The target is a bacterial anti-sigma-factor antagonist.

Target sequence: MECTVTHAGSNVHFTVTGKIDEQGAEELKARFLSLDRSAITDAIFDFSDVPHIGSAGIGKLLLFYKELAVSGGVIRIENVSPALYDLFAVLRLDSIFSISKG

Starting minibinder: SSILEEAEEALELIKKILDFEVIKIEEEDEDIADVTVKKNGKKLDMHIYLLDDTLTAILEFETDDGKYVVLAFFKELDSDEIEVDPYKEKLQ

Predicted starting complex, target first:
């Protein structure tokens, strides 16, 4: 898994490439923790090149959600494949994250 | 109650539905627990999180025929009932 982070004001864009397995989830957490999280209003994850996310990755996204919520920030997940969109819906995560298909 | 206590309660309810042994429960956050279970000789990871008084447990595994399965369990904190929703990637 690879992750590129870019800033546009208080918007932080995570372009993620590859499967988010256990190792990928730890890499994503390390990337997120390197940021000034109190300055983020929107953390936007581009999943256009993400074929799969496991429960470890979902857990990290929930951790990020809780941390951003302290300062009023939100998580957006964009360009999600139809299969991943259905997974998020089954897990009822579409009430927590702003999730859109590609 | 701590996330560890809530996770233990949820796991006892889930055991009424699935046969597994709890190997380890770890607190990752005040509202997130990581659980290792043993089912049919295999160690599996279960992630348990609390949001808005609903505790969600996520168990995922790959079947021998290559299907990806997710079992999501939902429990309200003050309830002794648990709801289960299965997801199978290759069955839709």
């Amino acid at each position: 898994m690879e992750c590129t982070v870019t800033h546009a004001g208080s918007n932080v864009h995570f372009t993620v490439t590859g499967k988010i397995d256990e190792q990928g989830a730890e890499e994503l957490k390390a990337r997120f923790l390197s940021l000034d999280r109190s300055a983020i209003t929107d953390a936007i994850f581009d999943f256009s090149d993400v074929p799969h996310i496991g429960s470890a990755g979902i857990g990290k996204l929930l951790l990020f959600y809780k941390e951003l919520a302290v300062s009023g920030g939100v998580i957006r997940i964009e360009n999600v494949s139809p299969a991943l969109y259905d997974l998020f819906a089954v897990l009822r995560l579409d009430s927590i994250f702003s999730i859109s298909k590609g | 109650s701590s996330i560890l206590e809530e996770a233990e309660e949820a796991l006892e309810l889930i055991k009424k539905i699935l046969d597994f042994e709890v190997i380890k429960i770890e607190e990752e956050d005040e509202d997130i627990a990581d659980v290792t279970v043993k089912k049919n000789g295999k160690k599996l990871d279960m992630h348990i999180y609390l949001l808005d008084d609903t505790l969600t447990a996520i168990l995922e595994f790959e079947t021998d025929d290559g299907k990806y399965v997710v079992l999501a369990f939902f429990k309200e904190l003050d309830s002794d009932e648990i709801e289960v929703d299965p997801y199978k990637e290759k069955l839709q």

All structures and binding effects here are computed rather than measured, so they may be mistaken.

## Mutant 1: Phe74Ile

Problem: The starting design is our first reference. Its Phe74 rests against target Leu91 and Arg92. Which direction does predicted binding move with Phe74Ile?

Solution: Downward. Isoleucine only grazes target Val90 and Arg92, and binder Asp85 loses its salt bridge to Arg92. The shorter, branched side chain probably cannot fill the ring's space.

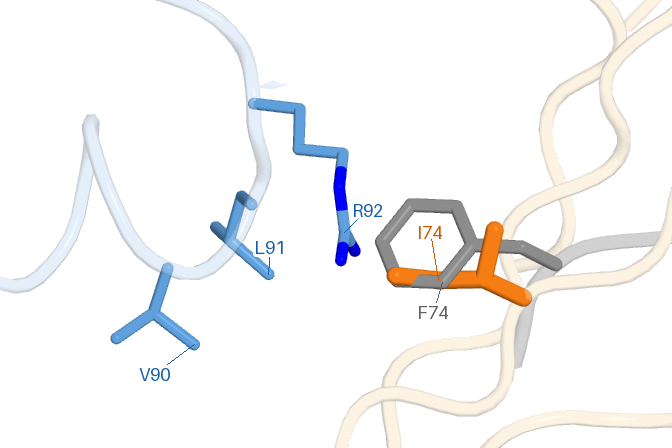
Phe74Ile near target Val90, Leu91 and Arg92, with the old side chain gray, the new one orange and target residues blue. In every panel, a dashed line is a polar contact in that particular model; some don't hold up in repeat predictions, and the text doesn't count them.

## Mutant 2: Asp31Ser

Problem: Asp31, in a binder loop, forms a salt bridge with target Lys66. Is a gain, a loss or no change predicted from Asp31Ser?

Solution: Essentially no change, so the reference stays. Serine touches and hydrogen-bonds to the same lysine, which may compensate for the missing charge.

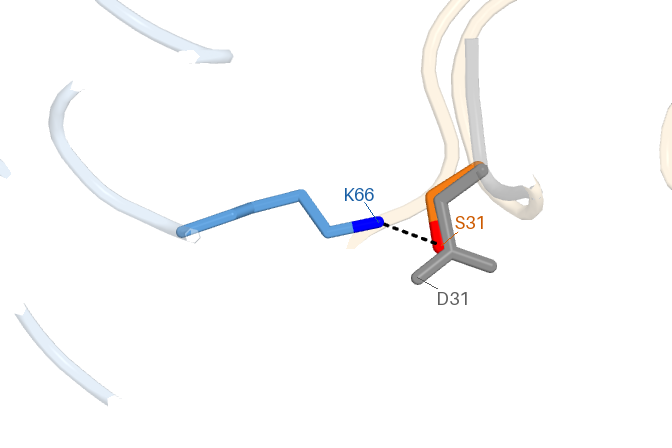
Asp31Ser beside target Lys66.

## Mutant 3: Phe74Tyr

Problem: Phe74Tyr adds a hydroxyl to the binder ring that meets target Leu91 and Arg92. How would you characterise the predicted outcome?

Solution: Impaired binding. Tyrosine keeps Arg92 but loses Leu91, and binder Tyr68 leaves target His52. A polar tip seems ill suited to this greasy patch.

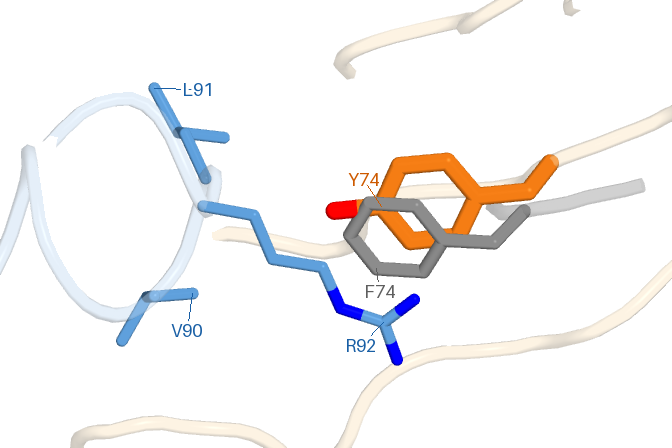
Phe74Tyr near target Val90, Leu91 and Arg92.

## Mutant 4: Tyr87His

Problem: Binder Tyr87 hydrogen-bonds to the backbone of target Ala83 and lies against target Asp86, Leu87 and Val90. Which way does predicted affinity move with Tyr87His?

Solution: Downward. Histidine makes no lasting target contact, probably because it is too short to reach this helix.

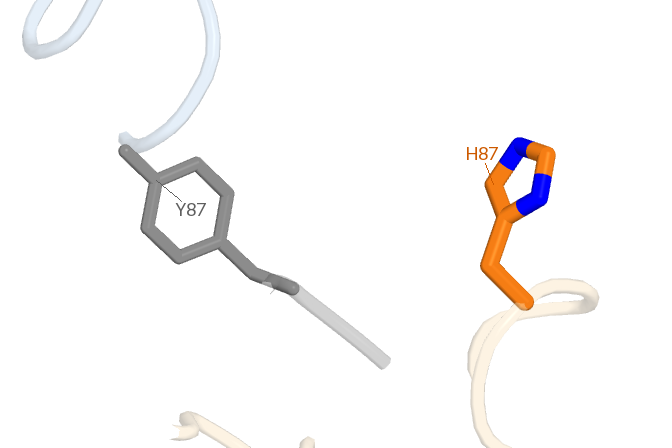
Tyr87His, with the old binder laid onto the new pose and no target residue close enough to draw.

## Mutant 5: Phe74Trp

Problem: Phe74Trp enlarges the binder ring touching target Leu91 and Arg92. Gain, loss or no change in predicted binding?

Solution: Loss. Tryptophan keeps both contacts and adds target Val90, while binder Glu28 gains target Leu63. However, binder Asp85 loses its bridge to Arg92, so the bulk may disturb its neighbours.

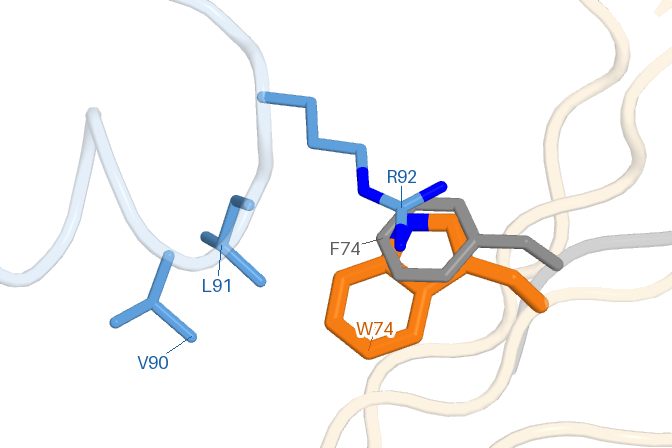
Phe74Trp near target Val90, Leu91 and Arg92.

## Mutant 6: Glu60Arg

Problem: Binder Glu60 sits against target Gly54 and Ser55, hydrogen-bonding to the serine's backbone and side chain. What binding outcome is predicted for Glu60Arg?

Solution: Greatly impaired binding. The binder can no longer be placed reliably, so there are no contacts to interpret. A long, positive side chain plausibly suits this spot poorly, since the start of a helix offers backbone NH groups that favor hydrogen-bond acceptors.

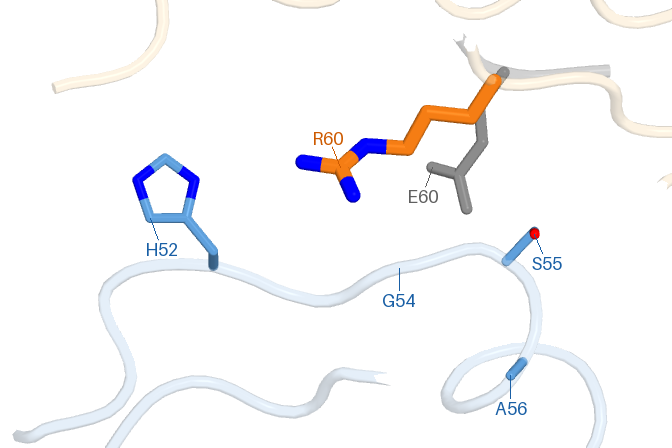
Glu60Arg with target His52, Gly54, Ser55 and Ala56.

## Mutant 7: Phe74Leu + Glu83Asp

Problem: Binder Phe74 contacts target Leu91 and Arg92, and binder Glu83 pairs with that arginine. Where does predicted binding go with Phe74Leu + Glu83Asp?

Solution: Downward. Leucine merely brushes target Val90 and Arg92, and the new aspartate holds no steady contact. Binder Asp85 trades its Arg92 bridge for contact with Val90, and binder Asp31 stops packing against target Lys66. Both replacements may be too short, but their effects cannot be separated.

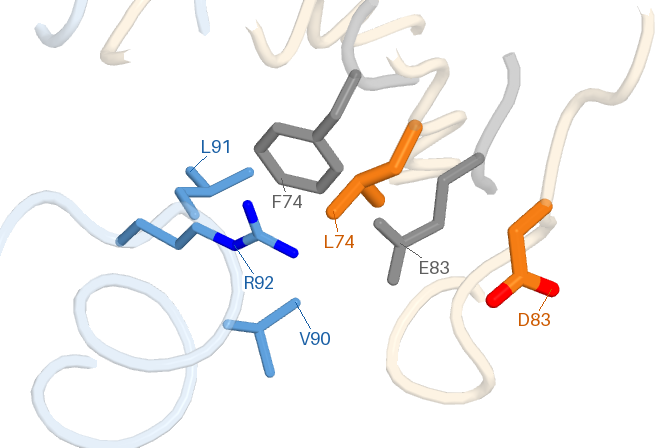
Phe74Leu + Glu83Asp near target Val90, Leu91 and Arg92.

## Mutant 8: Pro86Glu

Problem: Pro86, in the binder's sixth strand, only skims target Val90. Is a gain, a loss or no change predicted from Pro86Glu?

Solution: A large gain, and this mutant becomes the reference. Glutamate also just skims Val90, so contacts do not explain it. Proline lacks a backbone NH and fits strands poorly, so removing it may steady the strand carrying binder Glu83, Asp85 and Tyr87.

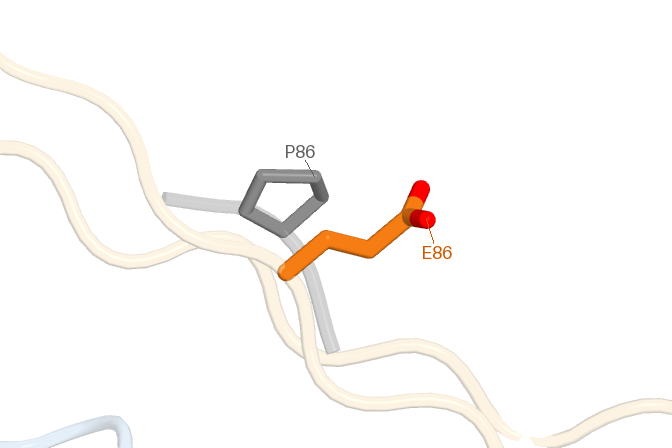
Pro86Glu, with no target residue close enough to draw.

## Mutant 9: Leu51Lys + Phe74Tyr

Problem: Binder Leu51 touches target Tyr65 and Ile96, while binder Phe74 touches target Leu91 and Arg92. How would you characterise predicted binding for Leu51Lys + Phe74Tyr?

Solution: Greatly impaired. Lysine keeps the leucine's partners, and binder Ile32 gains target Leu62. Tyrosine keeps Arg92 and hydrogen-bonds to the backbone of target Val90, but again loses Leu91. That swap already hurt alone and probably contributes, leaving the lysine's share uncertain.

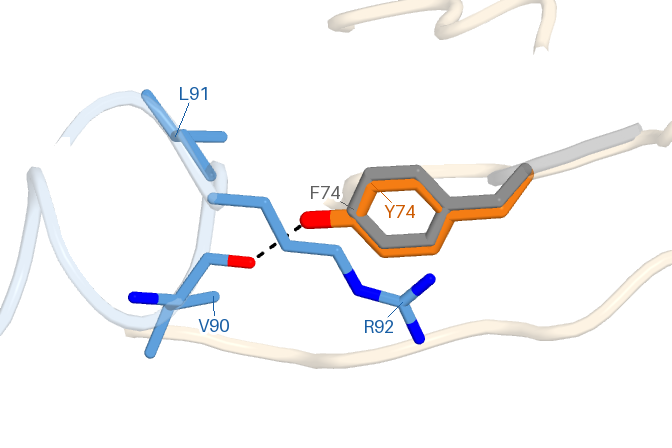
Phe74Tyr beside target Val90, Leu91 and Arg92.

## Mutant 10: His47Val

Problem: His47, in the binder's third strand, touches target Ser55 and Ala56 and hydrogen-bonds to the serine. Which direction does predicted affinity move with His47Val?

Solution: Upward, giving a new reference. Valine touches only Ser55. Binder Glu28 gains a salt bridge to target Lys29 and binder Ile32 reaches target Leu62, while binder Leu51 loses target Tyr65. A compact, strand-favoring residue may let the sheet sit better against the helix.

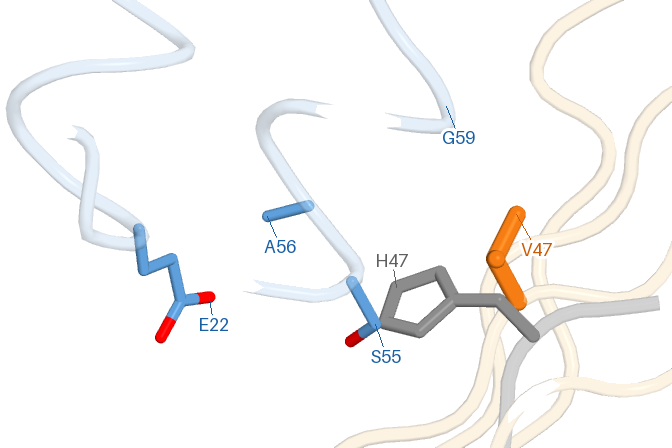
His47Val near target Glu22, Ser55, Ala56 and Gly59.

## Mutant 11: Ile58Trp

Problem: Ile58, in the binder's fourth strand, leans on target Leu91. Gain, loss or no change in computed binding from Ile58Trp?

Solution: A large loss. Tryptophan touches target Gly54, Ser55, Ile58 and Leu91, and binder Tyr49 hydrogen-bonds to that leucine's backbone. Yet binder Glu60 stops packing against Ser55, suggesting that the added contacts reflect crowding.

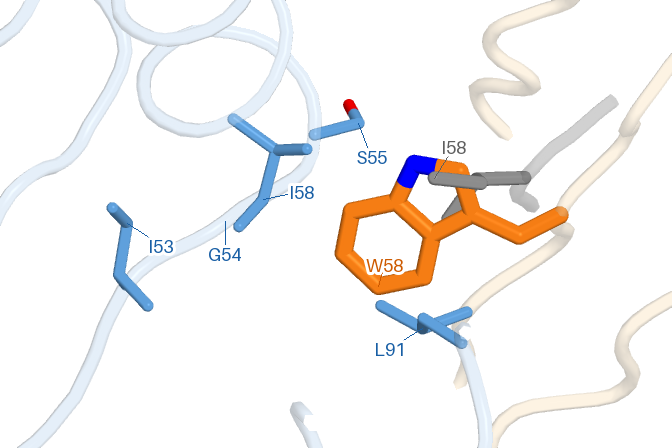
Ile58Trp among target Ile53, Gly54, Ser55, Ile58 and Leu91.

## Mutant 12: Glu86Ile + Glu89Asp

Problem: Binder Glu86 and Glu89 graze target Val90 and Ala83, respectively. What binding outcome is predicted for Glu86Ile + Glu89Asp?

Solution: Roughly unchanged binding, so neither swap is kept. Both contacts stay marginal, and binder Asp85 exchanges its bridge to target Arg92 for contact with Val90. This suggests that the earlier gain at binder position 86 came from removing proline rather than adding charge.

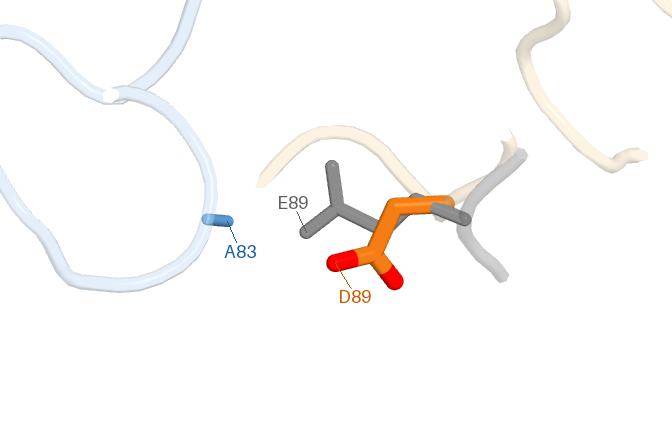
Glu89Asp beside target Ala83.

## Mutant 13: Tyr49Phe + Glu89Asp

Problem: Binder Tyr49 rests on target Leu62, and binder Glu89 hardly reaches target Ala83. Which way does predicted binding move with Tyr49Phe + Glu89Asp?

Solution: Nowhere; it stays about flat, and the reference stands. Phenylalanine keeps Leu62 and adds target Leu93, while the aspartate finds no steady partner. Binder Glu60 shifts a hydrogen bond from target Ser55 to His52, and binder Asp45 gains a backbone hydrogen bond to Ser55. The tyrosine's hydroxyl appears dispensable.

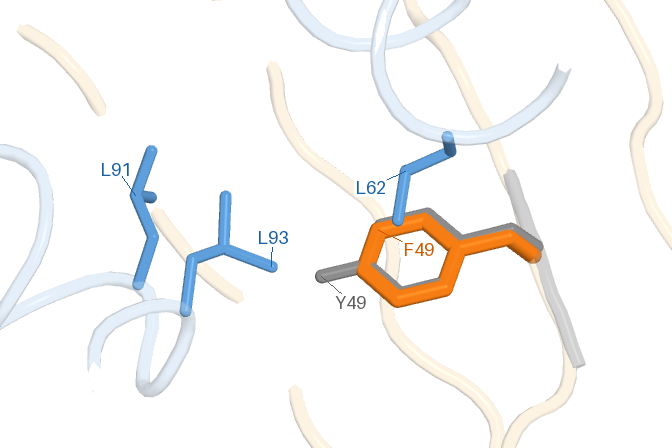
Tyr49Phe near target Leu62, Leu91 and Leu93.

## Mutant 14: Tyr68Phe + Phe74Gln

Problem: Binder Tyr68 meets target His52, and binder Phe74 meets target Leu91 and Arg92. Is a gain, a loss or no change predicted from Tyr68Phe + Phe74Gln?

Solution: Loss. The new phenylalanine touches target Lys19 and His52. Glutamine hydrogen-bonds to the backbone of target Val90 but gives up the ring's packing. Among other shifts, binder Glu60 loses its hydrogen bonds to target Ser55. Earlier mutants make glutamine the likelier cause, though it is not tested alone.

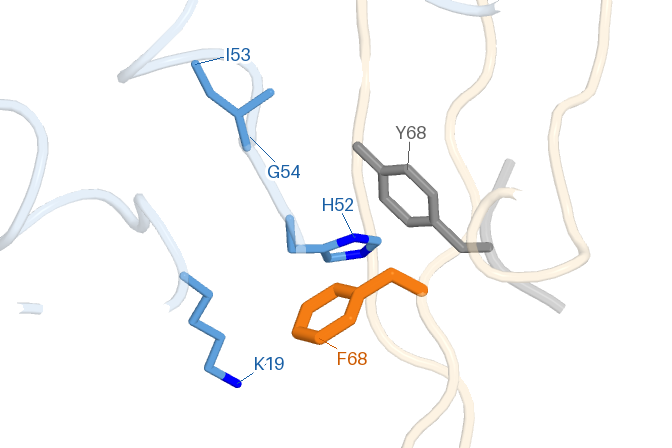
Tyr68Phe near target Lys19, His52, Ile53 and Gly54.

## Mutant 15: Tyr68Leu

Problem: Tyr68Leu removes the binder ring lying against target His52. How would you characterise the predicted outcome?

Solution: Essentially unchanged binding, and the swap is not kept. Leucine still touches His52, and binder Glu60 moves a hydrogen bond there from target Ser55. This position apparently needs no aromatic ring.

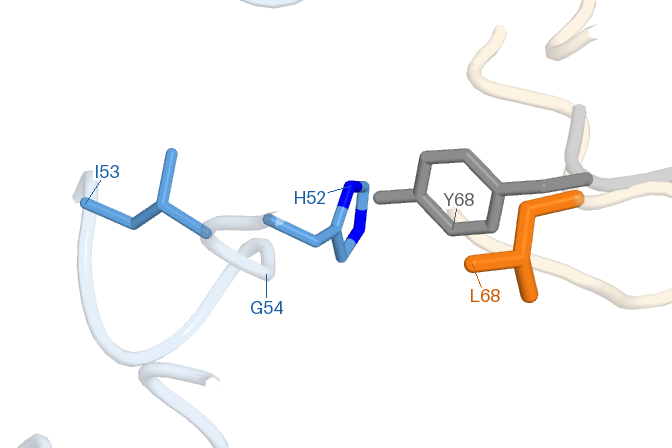
Tyr68Leu near target His52, Ile53 and Gly54.

## Mutant 16: Glu86Phe

Problem: Binder Glu86 makes only glancing contact with target Val90. Which direction does predicted affinity move with Glu86Phe?

Solution: Nowhere much; the reference stays put. Phenylalanine scarcely reaches Val90, while binder Asp85 again picks up that valine and loses target Arg92. Glutamate, isoleucine and phenylalanine fare alike here, supporting a backbone explanation.

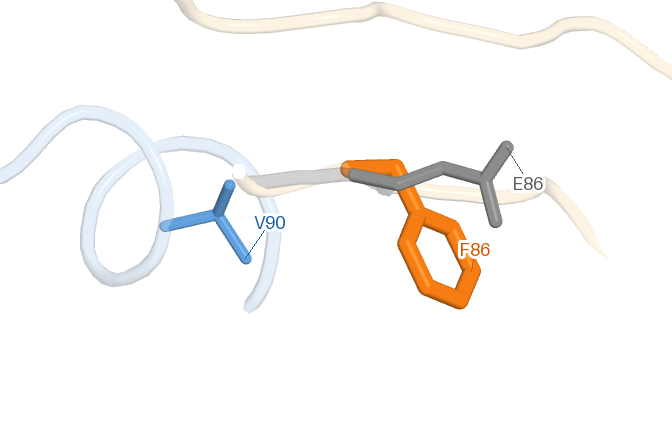
Glu86Phe beside target Val90.

## Mutant 17: Leu51Arg + Glu60Ser

Problem: Binder Leu51 touches target Ile96, while binder Glu60 touches target Gly54 and Ser55 and hydrogen-bonds to the latter. Gain, loss or no change in predicted binding from Leu51Arg + Glu60Ser?

Solution: Gain, and both swaps enter the reference. Arginine keeps Ile96 and hydrogen-bonds to the backbone of target Ser95. Serine preserves the Gly54 contact and the hydrogen bonds to Ser55. Binder Asp45 and Ile58 now engage target Ser55 and binder Val47 reaches target Gly59, although binder Tyr87 loses target Val90. The smaller serine may allow a closer fit, but neither swap can be credited alone.

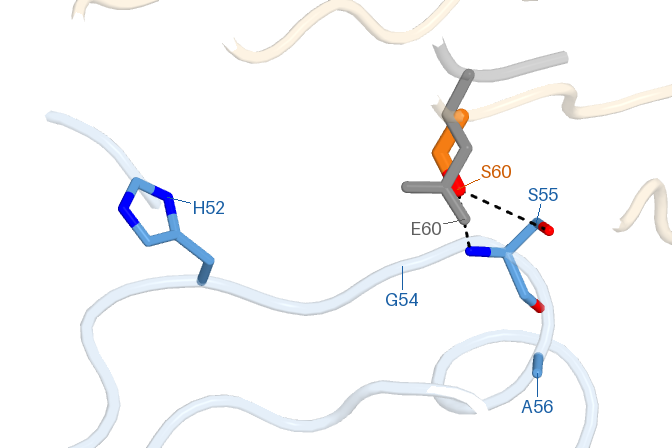
Glu60Ser near target His52, Gly54, Ser55 and Ala56.

## What this target wants

The best design carries His47Val + Leu51Arg + Glu60Ser + Pro86Glu. Its modelled interface is confident, and it is predicted to bind far better than the start.

Final sequence: SSILEEAEEALELIKKILDFEVIKIEEEDEDIADVTVKKNGKKLDMVIYLRDDTLTAILSFETDDGKYVVLAFFKELDSDEIEVDEYKEKLQ

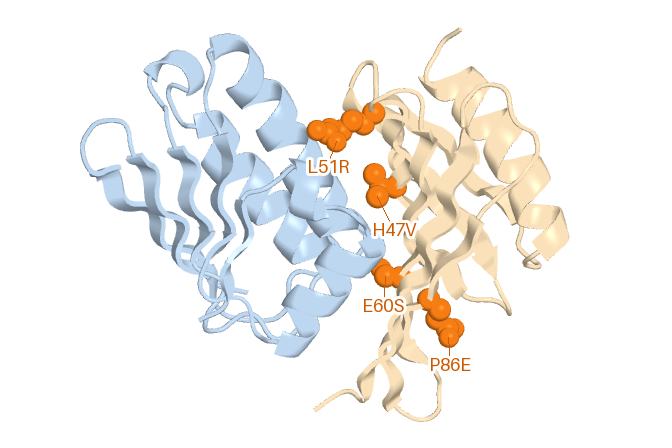
The final complex, with the target pale blue, the binder pale orange and side chains that differ from the start as orange spheres.

The predictions favor a binder sheet with snugly fitting hydrophobic side chains: Phe74 against target Leu91 and Arg92, Ile58 against target Leu91, and Tyr87 reaching the backbone of target Ala83. Near target Ser55, they favor a compact valine at binder position 47 and a hydrogen-bond acceptor at 60, where serine does well together with arginine at 51. The binder's acidic residues pair with target Lys60, Lys66 and Arg92, although serine can replace binder Asp31.

Binder positions 49, 68 and 89 appear tolerant, as does 86 once its proline is gone. The predictions argue against that proline, tryptophan at 58, arginine at 60, histidine at 87 and every replacement tried for Phe74.